A phenylalanine on one of the target's helices stands near a strand bearing a glycine and a methionine, and together they mark the site considered here. The target is a nuclear transport factor 2 family protein from an unclassified Novosphingobium, possibly a single domain of it, and the binder is a nanobody. All structures and binding outcomes described below come from computation, and none from measurement.

Target sequence: MQDAYEIQQVINTYSQAASIGDWDRAVGTYLPDGVWAIPHLGMTLDGAEAIRAALVQFMDTMDYVLQLNTPALVTVTGDTARATSSIRESGKTKGKLQAFEYLGMYEDELVRTAQGWRFSERVFRGIGTSHFPMESGEAH

Starting nanobody: QVQLQESGGGLVQPGGSLRLSCAASGSIDSIFGRGWYRQPPGKQREWVATILRDGSTNYADSVKGRFAISRDNAKNTVYLQMNDLKPEDTAVYYCNAFPGRDESWGQGTQVTVSS

Co-folded model of the target and the binder:
Amino acid sequence: MQDAYEIQQVINTYSQAASIGDWDRAVGTYLPDGVWAIPHLGMTLDGAEAIRAALVQFMDTMDYVLQLNTPALVTVTGDTARATSSIRESGKTKGKLQAFEYLGMYEDELVRTAQGWRFSERVFRGIGTSHFPMESGEAH
Amino acid sequence: QVQLQESGGGLVQPGGSLRLSCAASGSIDSIFGRGWYRQPPGKQREWVATILRDGSTNYADSVKGRFAISRDNAKNTVYLQMNDLKPEDTAVYYCNAFPGRDESWGQGTQVTVSS
């Protein structure tokens, strides 16, 4: 379906943009009043500016990160959609010879707009984290 | 690395009050949020309250209206004012700081609510 493909592209855009610090593009996947929630941290970030601030701060704990997402399970109902996908984040902790791996699930709600599909809400459900010693690591 | 130290726990009767403190030191400039969690006897750790850099707060339903999180930025300290305490509030209370993806935990402070 064309809608499911477009929604997957929104998810891919977020993950790639966040990985390279393109905050405008990452936040642009949300509605201006979109919500990013991380329940196990007690965080509900209302609106694009709050989401941007949080992204900058989270990524500032890392020398680098890559977010890998799975194909999403998508259900479209008219001009709204729900999507679920798994995400794996891997990278290097800032200032340490330490790699990390964070595993989670996104539960997404989206709305069709004149400019395409946009997140009305993303809920990150953390599954697990791991840290590993490194002999070396360098951001490029 | 952020170091956290909880204090202020103790024994109190039902209906009483306590104020917990969580002092932060170290690499505090990157802290976006501070939170309180608790681990009741024989249960998993559960979220209690969060305060973000912009001052916004959020609370678990079980404590809303009774607990208040606040901070003193000059002292790099967050507080949890716990009022109208109930036996089910008995737990070890932990604070954290994030981002850092679950690394910035304190040692915990025991709160016991018992008659």
């Amino acid at each position: 379906m064309q809608d499911a493909y477009e929604i997957q592209q929104v998810i891919n855009t977020y993950s790639q943009a966040a990985s390279i610090g393109d905050w405008d593009r990452a936040v642009g996947t949300y509605l201006p009043d979109g919500v990013w929630a991380i329940p196990h941290l007690g965080m509900t970030l209302d609106g694009a500016e709050a989401i941007r601030a949080a992204l900058v701060q989270f990524m500032d704990t890392m020398d680098y990160v890559l977010q890998l997402n799975t194909p999403a399970l998508v259900t479209v109902t008219g001009d709204t959609a729900r999507a679920t996908s798994s995400i794996r984040e891997s990278g290097k902790t800032k200032g340490k010879l330490q790699a990390f791996e964070y595993l989670g699930m996104y539960e997404d709600e989206l709305v069709r707009t004149a400019q395409g599909w946009r997140f009305s809400e993303r809920v990150f459900r953390g599954i697990g984290t791991s840290h590993f010693p490194m002999e070396s690591g360098e951001a490029h | 690395q952020v170091q956290l130290q909880e204090s202020g726990g103790g024994l109190v009767q039902p209906g009483g009050s306590l104020r917990l403190s969580c002092a932060a030191s170290g690499s505090i400039d990157s802290i976006f949020g501070r939170g309180w969690y608790r681990q009741p006897p024989g249960k998993q750790r559960e979220w209690v309250a969060t305060i973000l850099r912009d001052g916004s707060t959020n609370y678990a339903d079980s404590v809303k209206g009774r607990f208040a999180i606040s901070r003193d930025n000059a002292k790099n300290t967050v507080y949890l004012q716990m009022n109208d305490l109930k036996p089910e509030d008995t737990a070890v209370y932990y604070c954290n700081a994030f981002p850092g993806r679950d690394e910035s935990w304190g040692q915990g402070t025991q709160v016991t609510v018992s008659s």

Residues are numbered sequentially along each chain, without an antibody numbering scheme. In the starting model, Phe32 of the binder's CDR1 rests on target Met43, Leu45, Ala54 and Gln57. Framework Tyr37 and CDR2 Thr50 hydrogen bond to the backbone of target His40 and Leu41, respectively, while framework Trp47 covers target Gly42. CDR2 Arg53 hydrogen bonds to target Gln57. In CDR3, Phe98 lies against target Leu41, Met43 and Phe58, and Pro99 against target Gln57, Phe58 and Thr61. Each candidate is built on and compared with the reference, meaning the best design up to that point.

The first candidate carries P99E/R101V, and its predicted binding is enhanced. In CDR3, Glu99 retains only a trace of the proline's contact with the target helix. Arg101 only grazes the target, whereas Val101 sits against target Tyr102. Nearby, binder Asp102 gains a hydrogen bond to target His131, and binder Glu103 meets target Leu41. A compact hydrophobic side chain may suit this aromatic surface, although the two replacements cannot be credited separately. Both enter the reference.

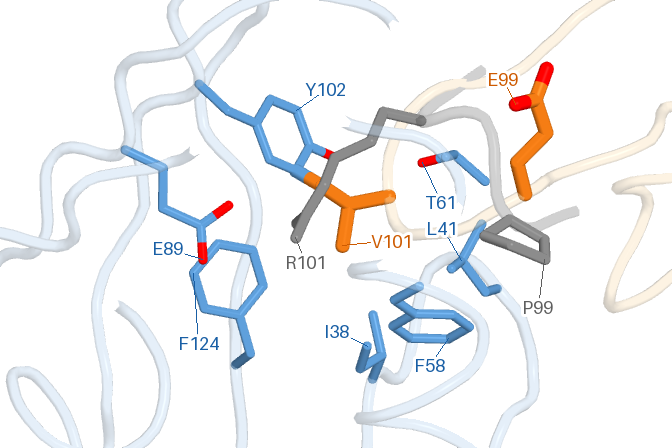
R101V and P99E near target Phe58, Thr61 and Tyr102, with old side chains in gray, new ones in orange and target residues in blue. Dashes in these pictures mark polar contacts in a single prediction; a bond that most other predictions lack is treated as absent in the text.

Evaluation of E103D indicates that it neither helps nor hurts modelled binding. The shorter CDR3 side chain no longer holds contact with target Leu41, and binder Asn58 loses a hydrogen bond to the backbone of target Gly42. Neither contact appears essential here. The reference keeps Glu103.

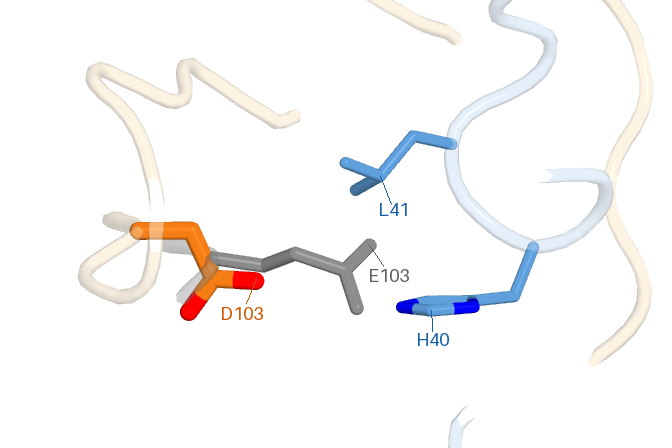
E103D beside target His40 and Leu41.

With N58Q, binding drops sharply according to the model. The longer CDR2 amide bonds to the backbone of target Thr44 instead of Gly42. Binder Thr50 loses its hold on target Leu41 and Gly42, and new contacts from binder Tyr37, Arg53 and Asp54 do not compensate. Since the Gly42 bond lapses harmlessly in E103D, the wider rearrangement along the strand is the likelier cause. Asn58 stays.

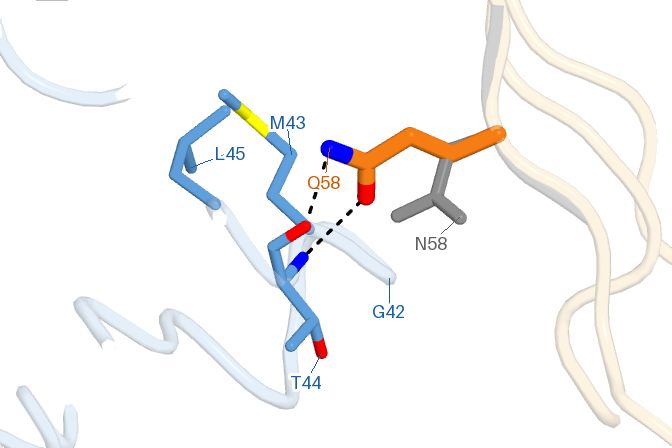
N58Q along target Gly42 to Leu45, with the old binder laid onto the new pose.

For V101I, the calculation suggests no real difference in affinity. Isoleucine maintains the CDR3 contact with target Tyr102 and extends to target Phe100. The extra methylene seems to be accommodated without benefit, and Val101 is retained.

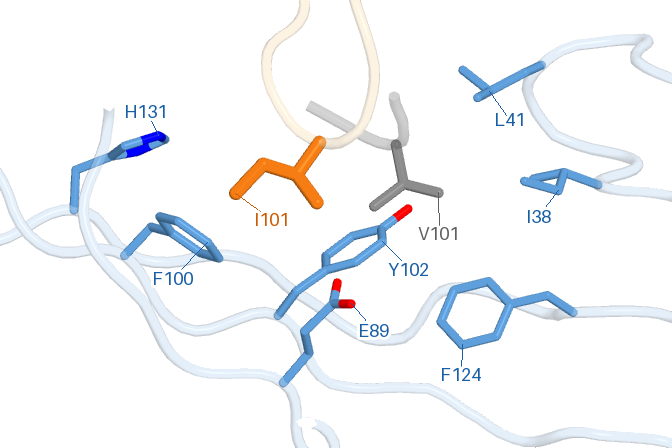
V101I near target Phe100 and Tyr102.

Mutant G100P/V101P has diminished predicted binding. Binder Pro100 leans on target Phe58, which the glycine hardly reaches, and binder Phe98 also gains contact with that ring. Pro101 trades target Tyr102 for target Phe100. Consecutive prolines restrict the backbone and remove its amide hydrogens, which may cost CDR3 more than the added packing returns. The pair is not kept.

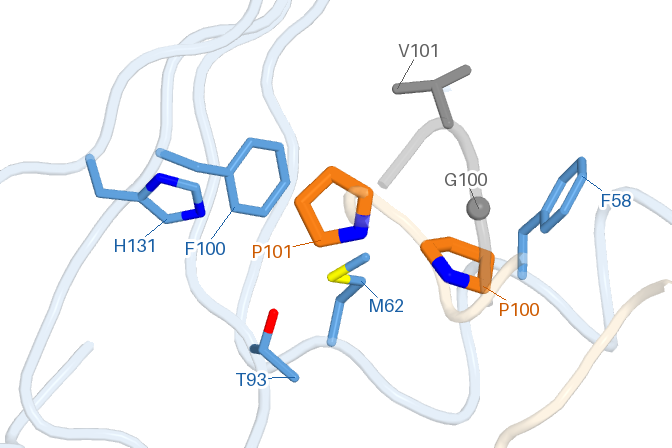
G100P and V101P near target Phe58 and Phe100, with the old binder laid onto the new pose.

On evaluation, F32I/T50I greatly hurts modelled binding. In the reference, binder Phe32 spans target Met43 on the strand and Ala54, Gln57 and Phe58 on the helix. Ile32 touches only the helix, at Gln57, Phe58 and Thr61. Binder Ile50 reaches target Met43, but it has no hydroxyl and gives up the threonine's bond to the Leu41 backbone and its contact with Gly42. Either change could account for the loss, and neither is adopted.

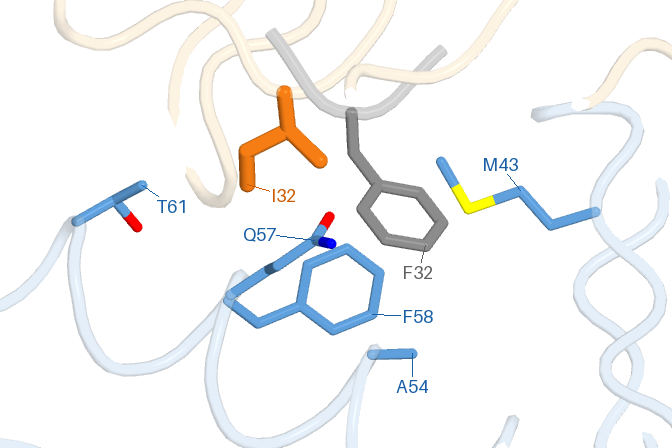
F32I among target Met43, Ala54, Gln57, Phe58 and Thr61.

When T50W is tried, computed binding falls steeply. The indole settles on target Met43, Leu45 and Ala54, and the pose shifts. Binder Phe32 loses Met43 and Ala54, while the hydrogen bond from binder Tyr37 moves from the backbone of target His40 to that of Leu41. Tryptophan appears to take over the patch used by Phe32 while forfeiting the threonine's backbone bond. Thr50 remains.

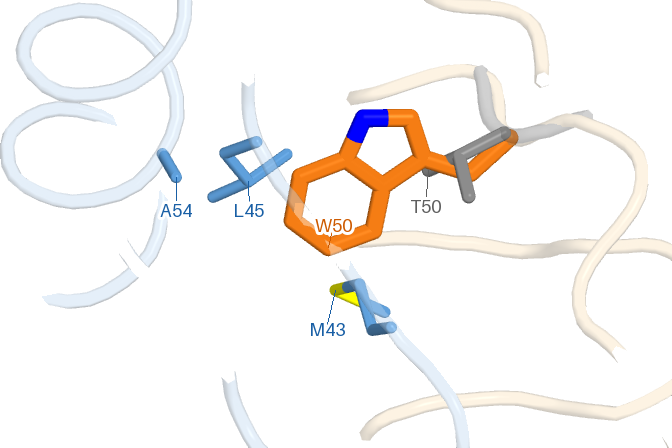
T50W against target Met43, Leu45 and Ala54, with the old binder laid onto the new pose.

The prediction for F32L/T50Q is a large loss in affinity. No reliable binding arrangement emerges, so new contacts cannot be assigned. The candidate removes both the aromatic ring over target Met43 and the short hydroxyl side chain at the Leu41 backbone. If these anchor the nanobody, a polar but longer glutamine may be a poor substitute for threonine. The reference is unchanged.

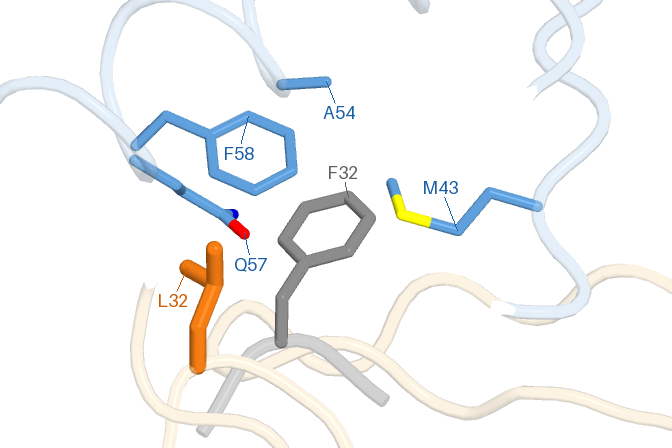
F32L with target Met43, Ala54, Gln57 and Phe58.

Mutant L52Y/N58Y shows strongly diminished predicted binding. In the reference, binder Leu52 contacts target Met43 and binder Asn58 bonds to the Gly42 backbone. With two tyrosines in CDR2, the model cannot place the nanobody with confidence. Crowding against the strand is plausible but cannot be traced to either ring, and both replacements are discarded.

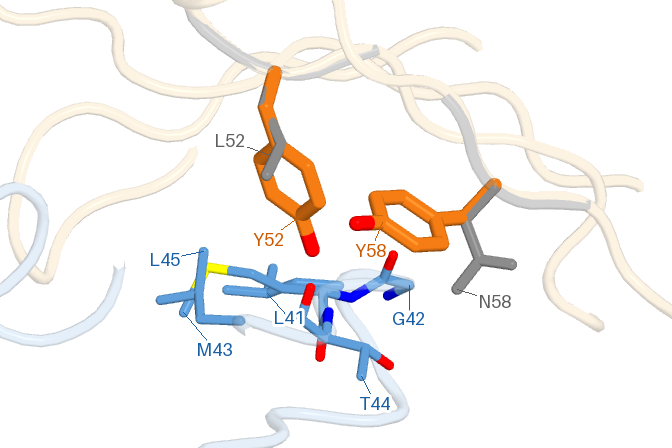
L52Y and N58Y beside target Leu41 to Leu45, with the variant laid onto the earlier design's pose.

Assessed alone, F32Q severely hurts computed binding. Binder Gln32 touches and hydrogen bonds to target Gln57 but abandons Met43, Ala54 and Phe58. CDR3 exchanges several contacts, gaining among others a salt bridge from binder Asp102 to target Lys96. The new polar interactions apparently cannot replace an aromatic ring on a largely nonpolar patch, and Phe32 is kept.

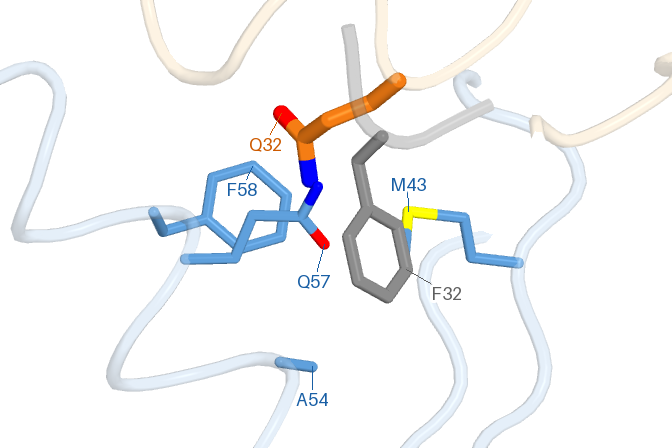
F32Q facing target Met43, Ala54, Gln57 and Phe58.

With R53K/D54S, binding rises according to the model. In CDR2, Arg53 packs and hydrogen bonds with target Gln57, whereas Lys53 only brushes it. Neither aspartate nor serine at binder position 54 makes a lasting target contact. The contacts therefore do not explain the gain. The pair is carried into the reference.

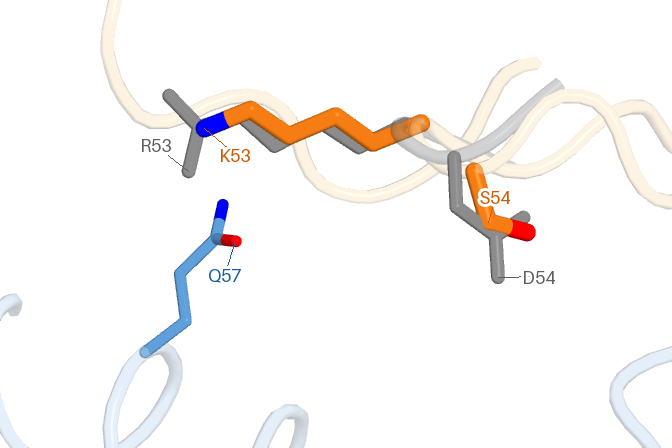
R53K and D54S near target Gln57.

For S30R/F32L, the expected result is a loss in affinity. Binder Ser30 hydrogen bonds through its backbone to target Gln57, while Arg30 lacks that bond and merely skims target Thr61 and Lys94. Leu32 keeps Gln57 and Phe58 but falls short of Met43 and Ala54, although binder Phe98 picks up Met43. Both CDR1 changes may contribute, and neither is retained.

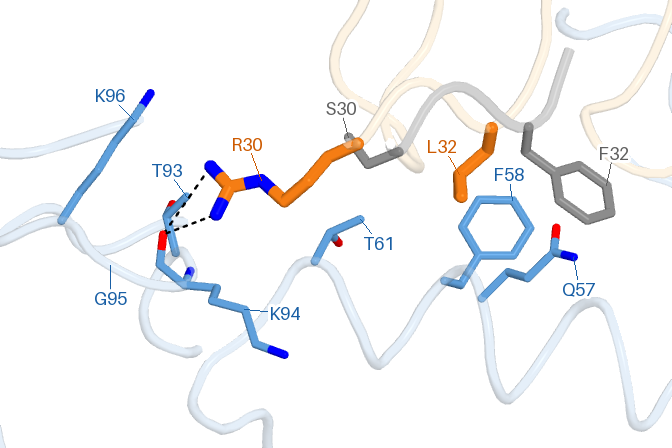
S30R and F32L near target Gln57, Phe58, Thr61 and Lys94.

Mutant G100E has reduced predicted binding. Where the CDR3 glycine makes only glancing contact, glutamate lies against target Phe58 and Met62, with its carboxylate close to target Glu89. The backbone bond from binder Ser30 to target Gln57 also disappears. Repulsion between like charges probably outweighs the added packing, and the replacement is rejected.

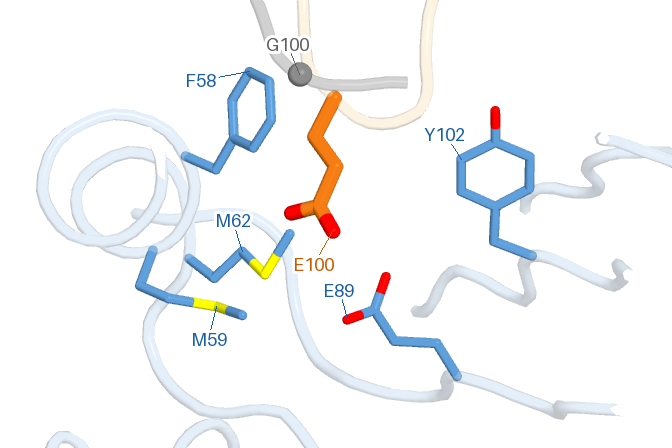
G100E near target Phe58, Met62 and Glu89.

Evaluation of G100Y indicates that it helps modelled binding. The binder's new tyrosine fills a pocket formed by target Ile38, Phe58, Met62, Glu89 and Tyr102, and hydrogen bonds to Glu89. Binder Val101 also gains contact with target Phe100. Tyrosine seems well matched to a hydrophobic recess containing an acid, offering a ring to the walls and an uncharged donor to the carboxylate. Tyr100 joins the reference.

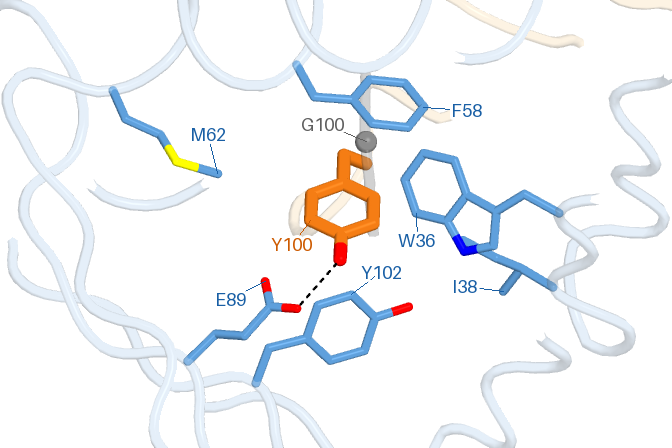
G100Y among target Ile38, Phe58, Met62, Glu89 and Tyr102.

When F98Y/Y100G is tried, computed binding drops markedly. Restoring glycine empties the pocket and removes the bond to target Glu89. Binder Tyr98 keeps target Leu41 and adds Met43, but binder Ile31, Phe32 and Val101 lose contact with target Gln57, Leu45 and Thr129, respectively. The vacated pocket probably explains part of the drop, and the hydroxyl at position 98 may add to it. The reference stands.

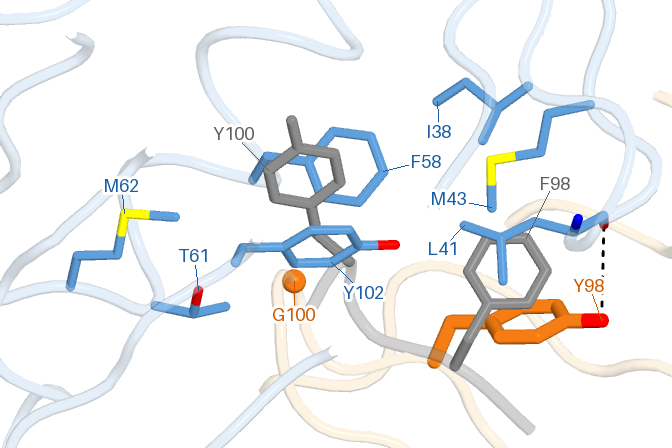
Y100G and F98Y near target Leu41, Met43, Phe58 and Thr61.

For F32I on its own, the model points to a loss in affinity. Binder Phe32 now covers target Met43, Leu45, Ala54, Gln57 and Phe58, whereas isoleucine reaches only Phe58 and Thr61. The backbone bonds from binder Ser30 and Ile31 to target Gln57 are lost as well. Hydrophobicity alone thus seems insufficient, and the broad ring may also hold CDR1 in position. Phe32 is retained.

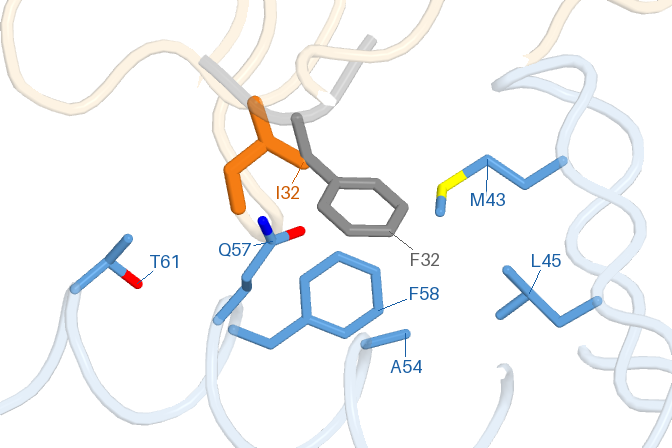
F32I beside target Met43, Leu45, Ala54, Gln57, Phe58 and Thr61.

The best design overall is the G100Y candidate, which differs from the start by R53K/D54S/P99E/G100Y/R101V. Its predicted binding is far better than that of the starting nanobody, and its interface is modelled with confidence.

Final nanobody: QVQLQESGGGLVQPGGSLRLSCAASGSIDSIFGRGWYRQPPGKQREWVATILKSGSTNYADSVKGRFAISRDNAKNTVYLQMNDLKPEDTAVYYCNAFEYVDESWGQGTQVTVSS

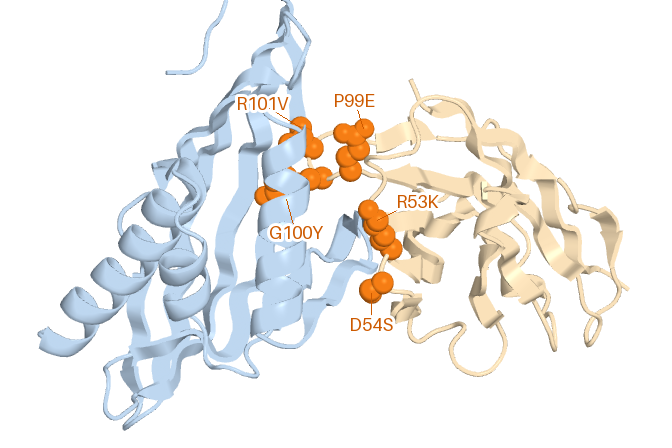
The whole final complex, with the target in pale blue, the binder in pale orange and the side chains that differ from the start as orange spheres.

For this target, the predictions favor an aromatic side chain at each of two binder positions. Phe32 bridges target Met43 and Leu45 to the helix, where the neighboring CDR1 backbone bonds to Gln57. Tyr100 occupies the pocket beside target Phe58 and bonds to Glu89. Along the target backbone from His40 to Gly42, they favor keeping binder Tyr37 and the short polar side chains of Thr50 and Asn58, with Leu52 on target Met43 and Phe98 on target Leu41. Valine or isoleucine serves at binder position 101, and either acid at 103. Lys53 with Ser54, and Glu99 with Val101, are supported only as pairs. The predictions disfavor aliphatic or polar replacements for Phe32, larger side chains at positions 50 and 58, consecutive prolines at 100 and 101, and a negative charge directed at target Glu89.